The target is RimI from Marinococcus, an acetyltransferase that modifies ribosomal protein S18. The site spans an exposed strand edge, the neighbouring face of the sheet, and adjoining helices and loops.

Target sequence: MAVIIRPMKYKDLDRIREVARECWYDAYEGIIPLPAQEMYLSQAYNDEMLMRRISKHTSKVAEVDGEVIGFSDLGPIDDKRTCKMSALYLLPGHQSRGIGKQLFDETLMEEPNAKKIRVYIEEKNTRGQKFYEAQGFEKKEKLQGEFGGYQIPMLIMEKEM

Starting binder, a 63-residue minibinder: MSAKLAILFVLRSEDGGYIFEGPRLIFILRPDGSVEIIYSDSDELTEEEREEIRRIVEKYRRR

Predicted structure:
Amino acid sequence: MAVIIRPMKYKDLDRIREVARECWYDAYEGIIPLPAQEMYLSQAYNDEMLMRRISKHTSKVAEVDGEVIGFSDLGPIDDKRTCKMSALYLLPGHQSRGIGKQLFDETLMEEPNAKKIRVYIEEKNTRGQKFYEAQGFEKKEKLQGEFGGYQIPMLIMEKEM
Amino acid sequence: MSAKLAILFVLRSEDGGYIFEGPRLIFILRPDGSVEIIYSDSDELTEEEREEIRRIVEKYRRR
Repeated sequence: MAVIIRPMKYKDLDRIREVARECWYDAYEGIIPLPAQEMYLSQAYNDEMLMRRISKHTSKVAEVDGEVIGFSDLGPIDDKRTCKMSALYLLPGHQSRGIGKQLFDETLMEEPNAKKIRVYIEEKNTRGQKFYEAQGFEKKEKLQGEFGGYQIPMLIMEKEM
Repeated sequence: MSAKLAILFVLRSEDGGYIFEGPRLIFILRPDGSVEIIYSDSDELTEEEREEIRRIVEKYRRR
């Protein structure tokens, strides 16, 4: 089984949307109705938005045996040398093999000047929180998230570099 | 009706401030009423975008 982390490319766009949809469905089933999930996906993962990410963000994909099964998106470094990681998705069947750490580490290598990495994560996502804690993140702030009228309690977690 | 900015998440801080997050723009409304753009994928906001920010801010004022 060969794992390759590489830059996201325009050829990946359809597959990225499939991965994002599956990850969202897995995370939000019973919390956010599918129509609302699809509205988010259509606005955040349409061709224009993904092309902007390829151009302006550090976006990588994880391939297993030639198939994209995950991706990351790290926004540009700001004037406080903070980057927001807005996506770190792996298909459910691939989440326990160290691929997430590999994807995370290789994405961060592209921003060696970052002093802080920030993520927003759902309070109920205890697996994701444990993953980020293992990478050196700490919980910093609780937020009440609202999406389409649905309440999603969130946390800000940050890693000092 | 904020399709132009596509603000998808509104995150309320415990101090009473708000973070408005979309794929192209993230901005903060602080408890004191000040507004800060944290992230934008454009060099300059259009007038329509500025007006939409003002409308969102007015909707979320504490008064």

The binder's first strand pairs with target Q144 and E146, while its loops reach toward target M49, R52 and K56. All structures and binding effects here are computed, and none has been tested experimentally. Each step alters the template, the best design so far, and is compared with it.

## Step 1: Positions 12 and 21

R12Q+E21D leaves the modelled interaction essentially unchanged, so the starting design remains the template. Binder residue 12 bonds to target Q144 through its backbone, which glutamine does equally well. The shorter D21 keeps the salt bridge to target K84 and the packing on target Y120.

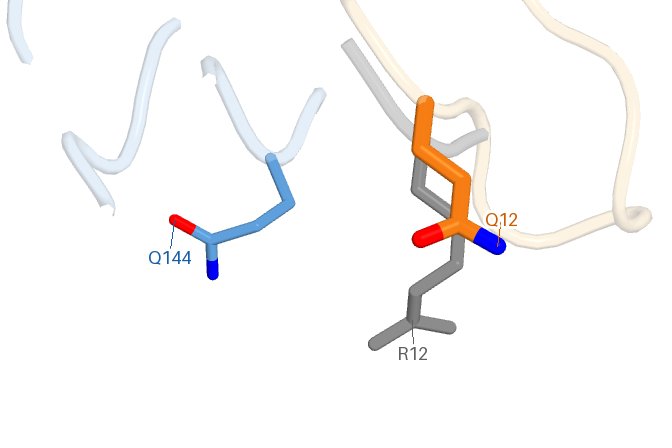
R12Q beside target Q144, with the old side chain gray, the new one orange and target residues blue. Only one of the repeated predictions is pictured each time, with dashes for its possible hydrogen bonds; the text goes by what most predictions agree on, which may be fewer bonds.

## Step 2: Position 13

S13V is predicted to weaken binding. At the end of the first strand, serine's hydrogen bond to target E141 gives way to valine packing on target L143, apparently a poor exchange.

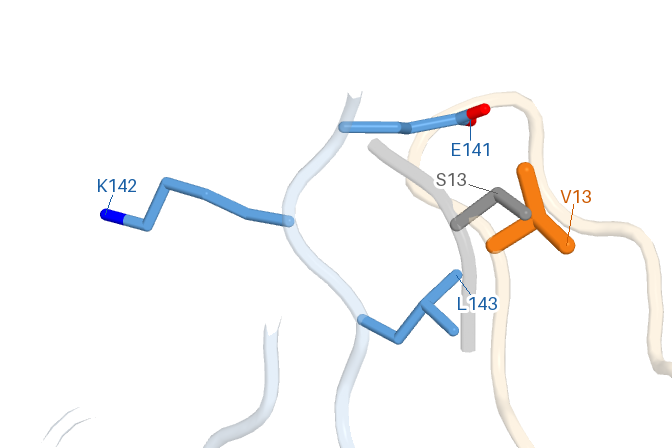
S13V with target E141, K142 and L143.

## Step 3: Positions 6, 10, 11 and 41

With A6Q+V10A+L11I+D41N, the modelled interface deteriorates sharply and the binder's placement becomes uncertain. In the template, V10 pairs with target E146, L11 rests on target Y120 and L143, and D41 forms a salt bridge with target R52. Disturbing the strand or neutralizing the aspartate could each contribute.

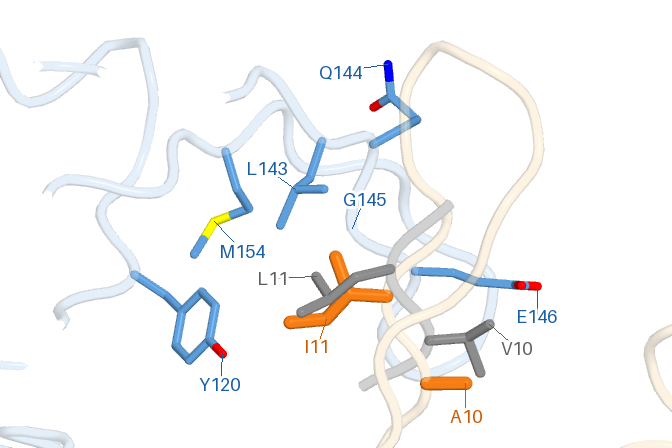
L11I+V10A near target Y120, L143 and E146.

## Step 4: Position 39

Y39K gives a predicted loss. The fourth-strand tyrosine hydrogen-bonds to target H57 and packs on target P76, whereas lysine only grazes the proline. Binder D43 picks up salt bridges to target R52 and K56, but these seem not to make up for the missing ring.

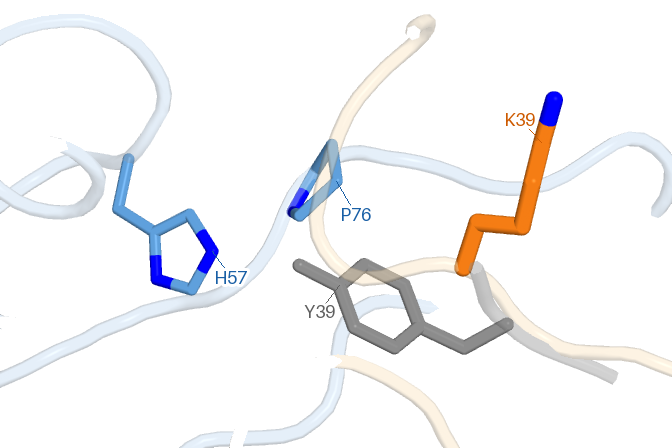
Y39K with target H57 and P76.

## Step 5: Position 23

The modelled interaction gets weaker with P23S. This loop proline lies against target A44 and M49, and serine keeps only M49. Binder Y39 also loses its bond to target H57, so proline's rigidity may help position more than its own loop.

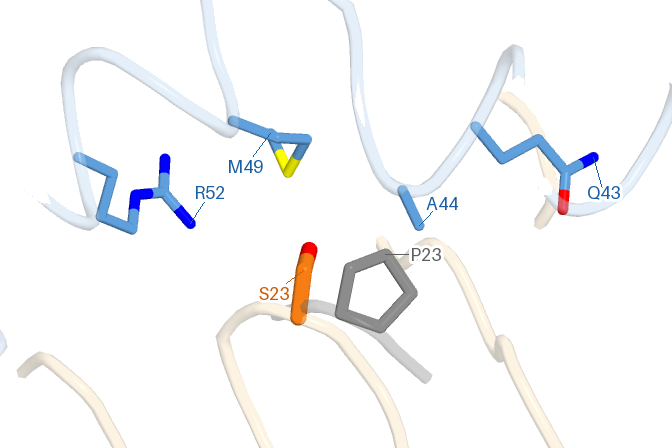
P23S with target Q43, A44, M49 and R52.

## Step 6: Positions 6, 8, 11 and 41

A6L+L8V+L11E+D41M brings a large predicted loss, with no reliable binding arrangement. It shortens the leucine covering target Y40 and Q43, puts a charge where binder L11 meets target Y120 and L143, and removes the acid facing target R52. The individual costs cannot be separated.

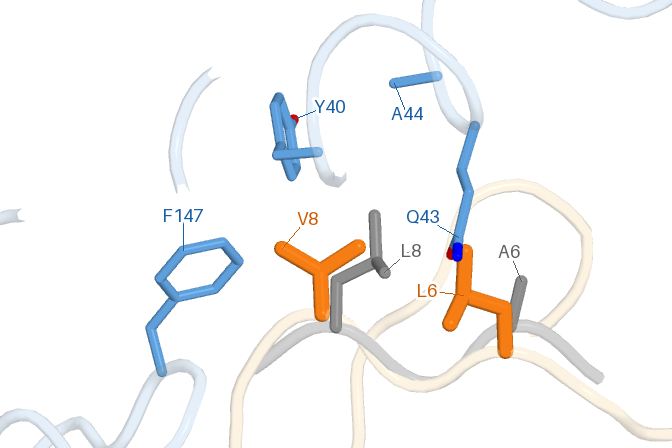
L8V+A6L, with the variant laid onto the earlier pose, near target Y40, Q43 and A44.

## Step 7: Positions 12, 14, 24 and 42

R12H+E14W+R24Y+S42H is predicted to weaken binding greatly, and the docking is uncertain. Binder E14 and S42 are marginal loop contacts in the template, while R24 lies on target M49. Several new rings may be hard to accommodate, but the contacts identify no cause.

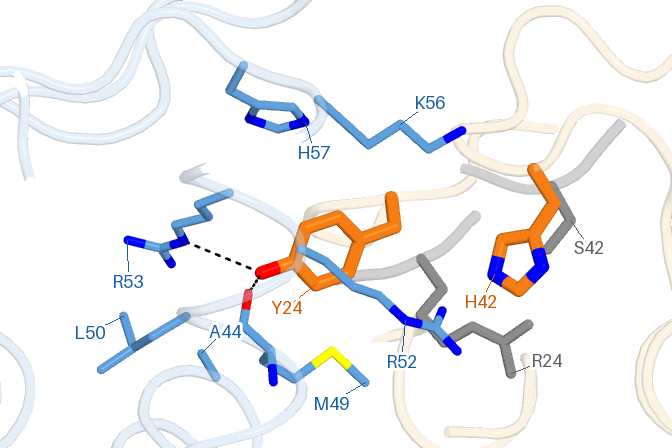
R24Y+S42H near target M49, R52 and K56.

## Step 8: Positions 9, 10, 14 and 21

F9E+V10I+E14K+E21V makes the modelled interaction much weaker, leaving no dependable pose. Binder F9 sits among target W24, Y40 and F147, aromatic surroundings that should suit a carboxylate poorly. The acid paired with target K84 also disappears, so F9E cannot be singled out.

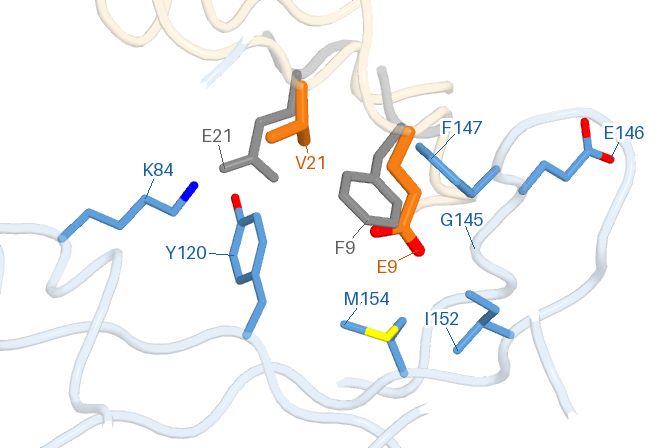
F9E+E21V, with the variant laid onto the earlier pose, near target K84, Y120 and F147.

## Step 9: Positions 24 and 39

The modelled interface deteriorates with R24E+Y39Q, and the binder is not placed with confidence. Reversing the charge of binder R24 near target R52 looks attractive, but any benefit may be outweighed by losing its packing on target M49 or the ring on target P76.

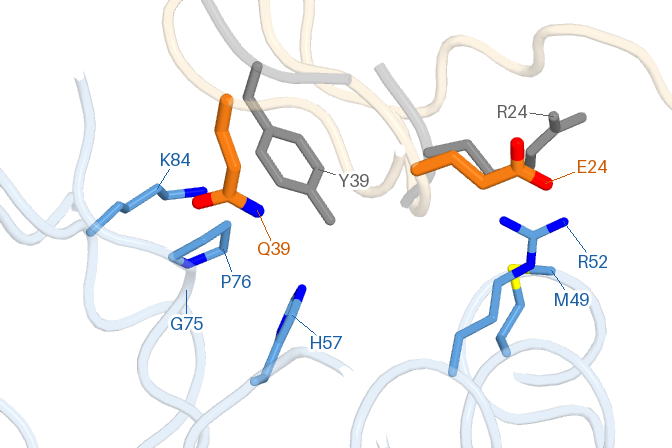
R24E+Y39Q near target M49, R52, H57 and P76.

## Step 10: Position 10

V10S produces a predicted loss and an uncertain pose. Valine bonds to target E146 through the backbone, which serine could also do in principle. Its stronger preference for a strand conformation may be what keeps that backbone ready to pair.

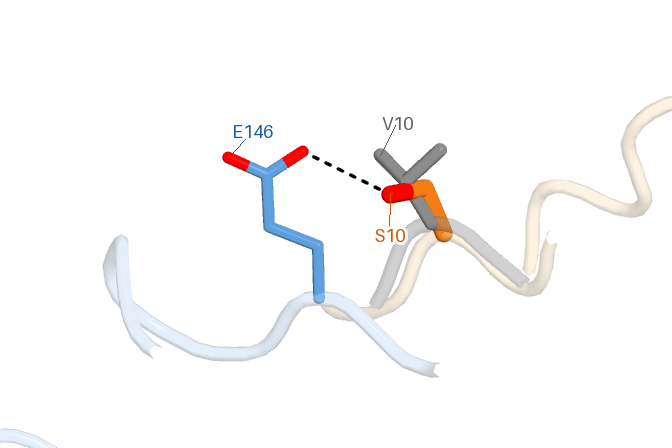
V10S beside target E146.

## Step 11: Positions 9 and 11

With F9I+L11M, the modelled interface improves greatly, and this becomes the template. I9 gives up target W24 but keeps Y40 and F147. M11 retains target Y120 and L143 and reaches M154, plausibly because its flexible chain follows the sheet's surface. Binder I19 and I26 also gain packing, on target Y120 and K84 respectively. The credit belongs to the pair.

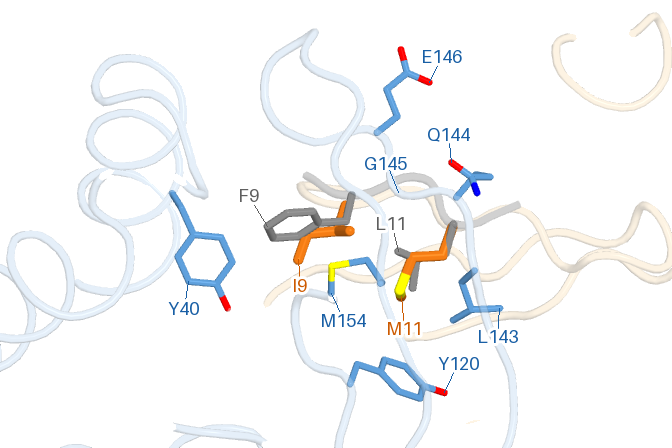
L11M+F9I with target Y40, Y120, L143 and M154.

## Step 12: Positions 21, 26, 28 and 39

E21L+I26T+I28R+Y39F is predicted to strengthen binding, and the whole set is carried forward. L21 trades the salt bridge with target K84 for packing on target Y120. The lysine instead hydrogen-bonds to binder T26 and the backbone of G22. R28 forms a salt bridge with target E141, where isoleucine had no lasting contact. F39 loses the bond to target H57 but lies against target G75, P76 and K84. Together these seem to match polar and nonpolar surfaces better.

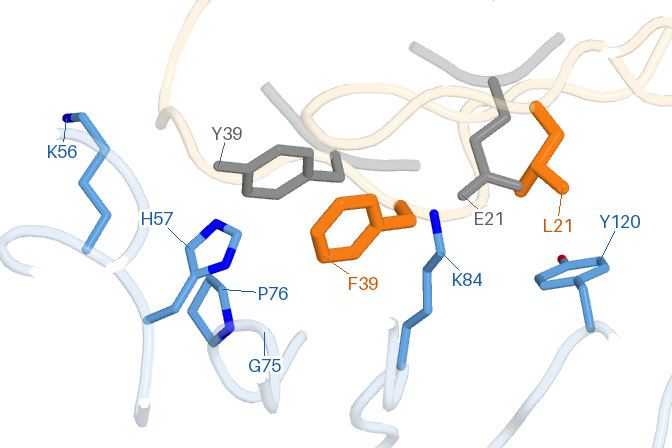
Y39F+E21L with target H57, G75, P76, K84 and Y120.

## Step 13: Positions 11 and 39

M11F+F39H causes a large predicted loss. F11 touches the same target residues as methionine, while H39 keeps target G75 and P76 but loses K84. A rigid ring at 11 or a more polar one at 39 may fit less well, though such small contact changes hardly explain the drop.

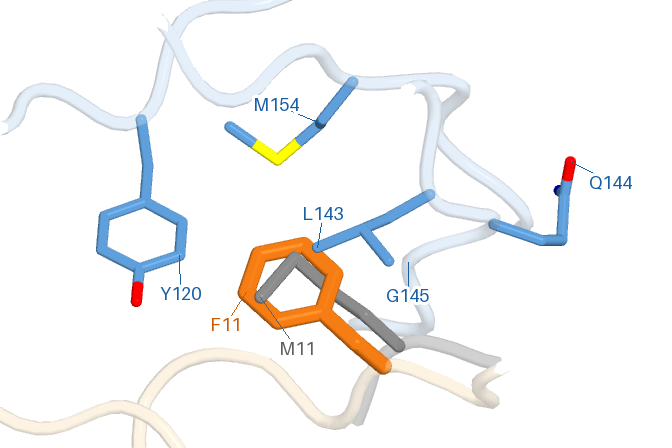
M11F with target Y120, L143, G145 and M154.

## Step 14: Position 38

The modelled interaction gets stronger with I38L, which joins the template. Both side chains on the fourth strand merely brush target D78, R118 and Y120, so the contacts leave the gain unexplained.

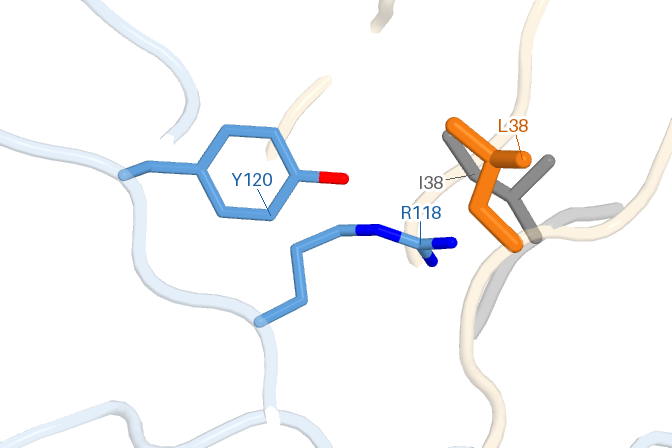
I38L near target R118 and Y120.

## Step 15: Positions 6, 10, 36 and 41

A6L+V10T+E36R+D41A is predicted to weaken binding severely, and no convincing pose emerges. In the template, E36 forms a salt bridge with target K80, while D41 pairs with target R52 and hydrogen-bonds to H57. Losing both acids beside basic residues is a plausible cause, although the paired strand changes too.

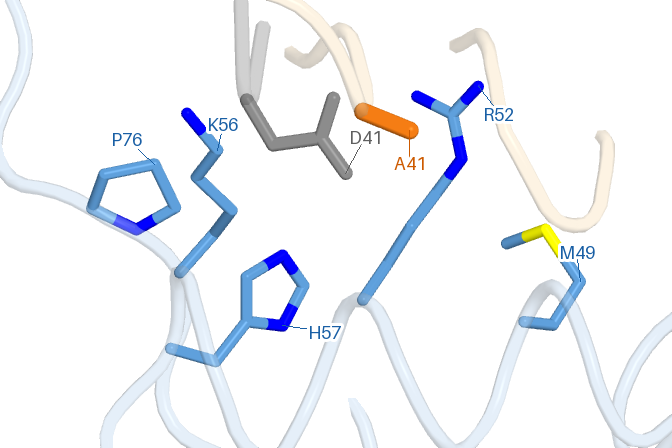
D41A with target R52, K56, H57 and P76.

## Step 16: Position 25

L25I makes no appreciable difference to predicted binding and is not kept. Neither side chain on the third strand makes a sustained target contact.

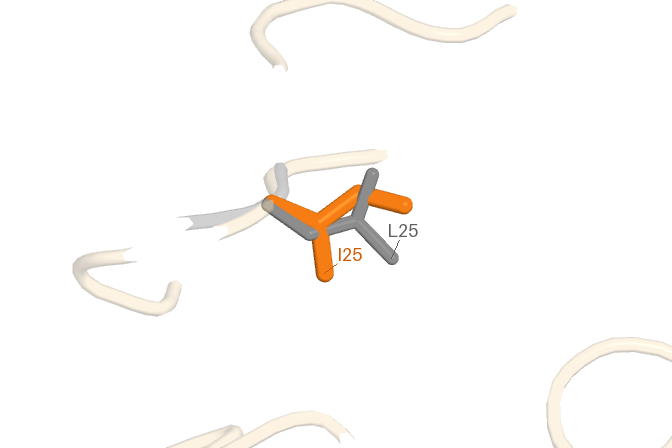
L25I, with no target residue close enough to draw.

## Step 17: Positions 17 and 43

G17D+D43P makes the modelled interface deteriorate markedly. Neither position holds a steady contact before or after, yet packing shifts elsewhere: binder L8, I9 and I19 lose target A44, G145 and L143 respectively, while binder S13 and Y18 gain bonds to target E141. Removing a glycine and adding a proline both restrict the backbone, which may reseat the binder.

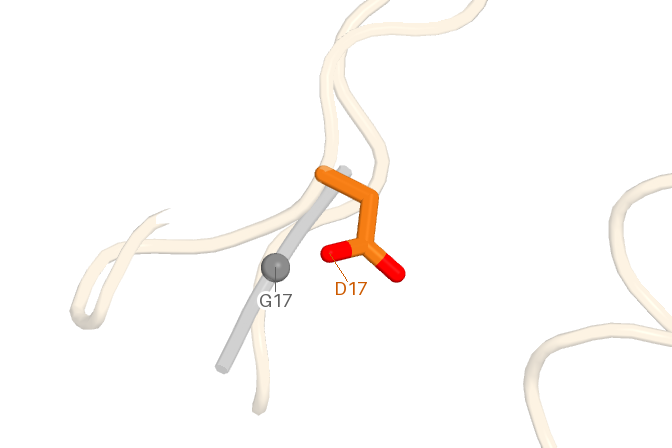
G17D, with the old binder laid onto the new pose and no target residue close enough to draw.

## What the target favors

The best design is that of step 14, carrying F9I+L11M+E21L+I26T+I28R+I38L+Y39F. Its modelled interface is confident and represents a large predicted gain over the start.

Final binder: MSAKLAILIVMRSEDGGYIFLGPRLTFRLRPDGSVEILFSDSDELTEEEREEIRRIVEKYRRR

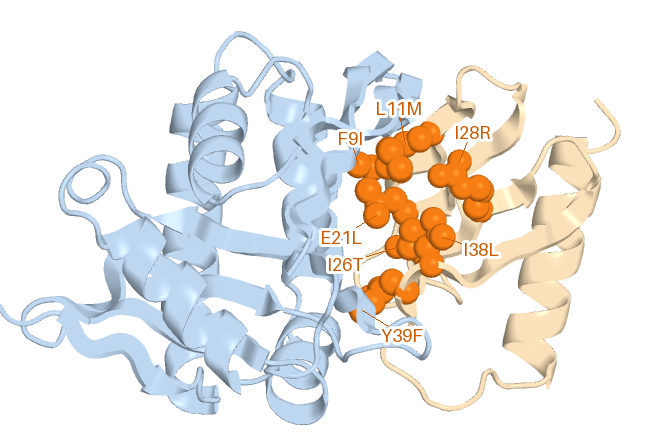
The final complex, with the target pale blue, the binder pale orange and side chains that differ from the start as orange spheres.

The predictions favor a binder strand whose backbone pairs with target E146 and Q144 at positions 10 and 12, with valine preferred over serine at 10. Around it they favor aliphatic side chains: L8 and I9 on target Y40, and M11, I19 and L21 across target Y120, L143 and M154. Binder P23 suits target M49, a phenyl ring at 39 suits target P76, and leucine is preferred at 38.

Polar partners complete the best model: binder T26 and the G22 backbone for target K84, R28 for target E141, and acids at 36 and 41 for target K80 and R52. Most of this support comes from combined substitutions.

The clearest things to avoid are valine at 13, serine at 10 or 23, and lysine at 39. More tentatively, the models discourage charges at 9 and 11, removing the acids at 36 and 41, and constraining the backbone even away from the contact surface.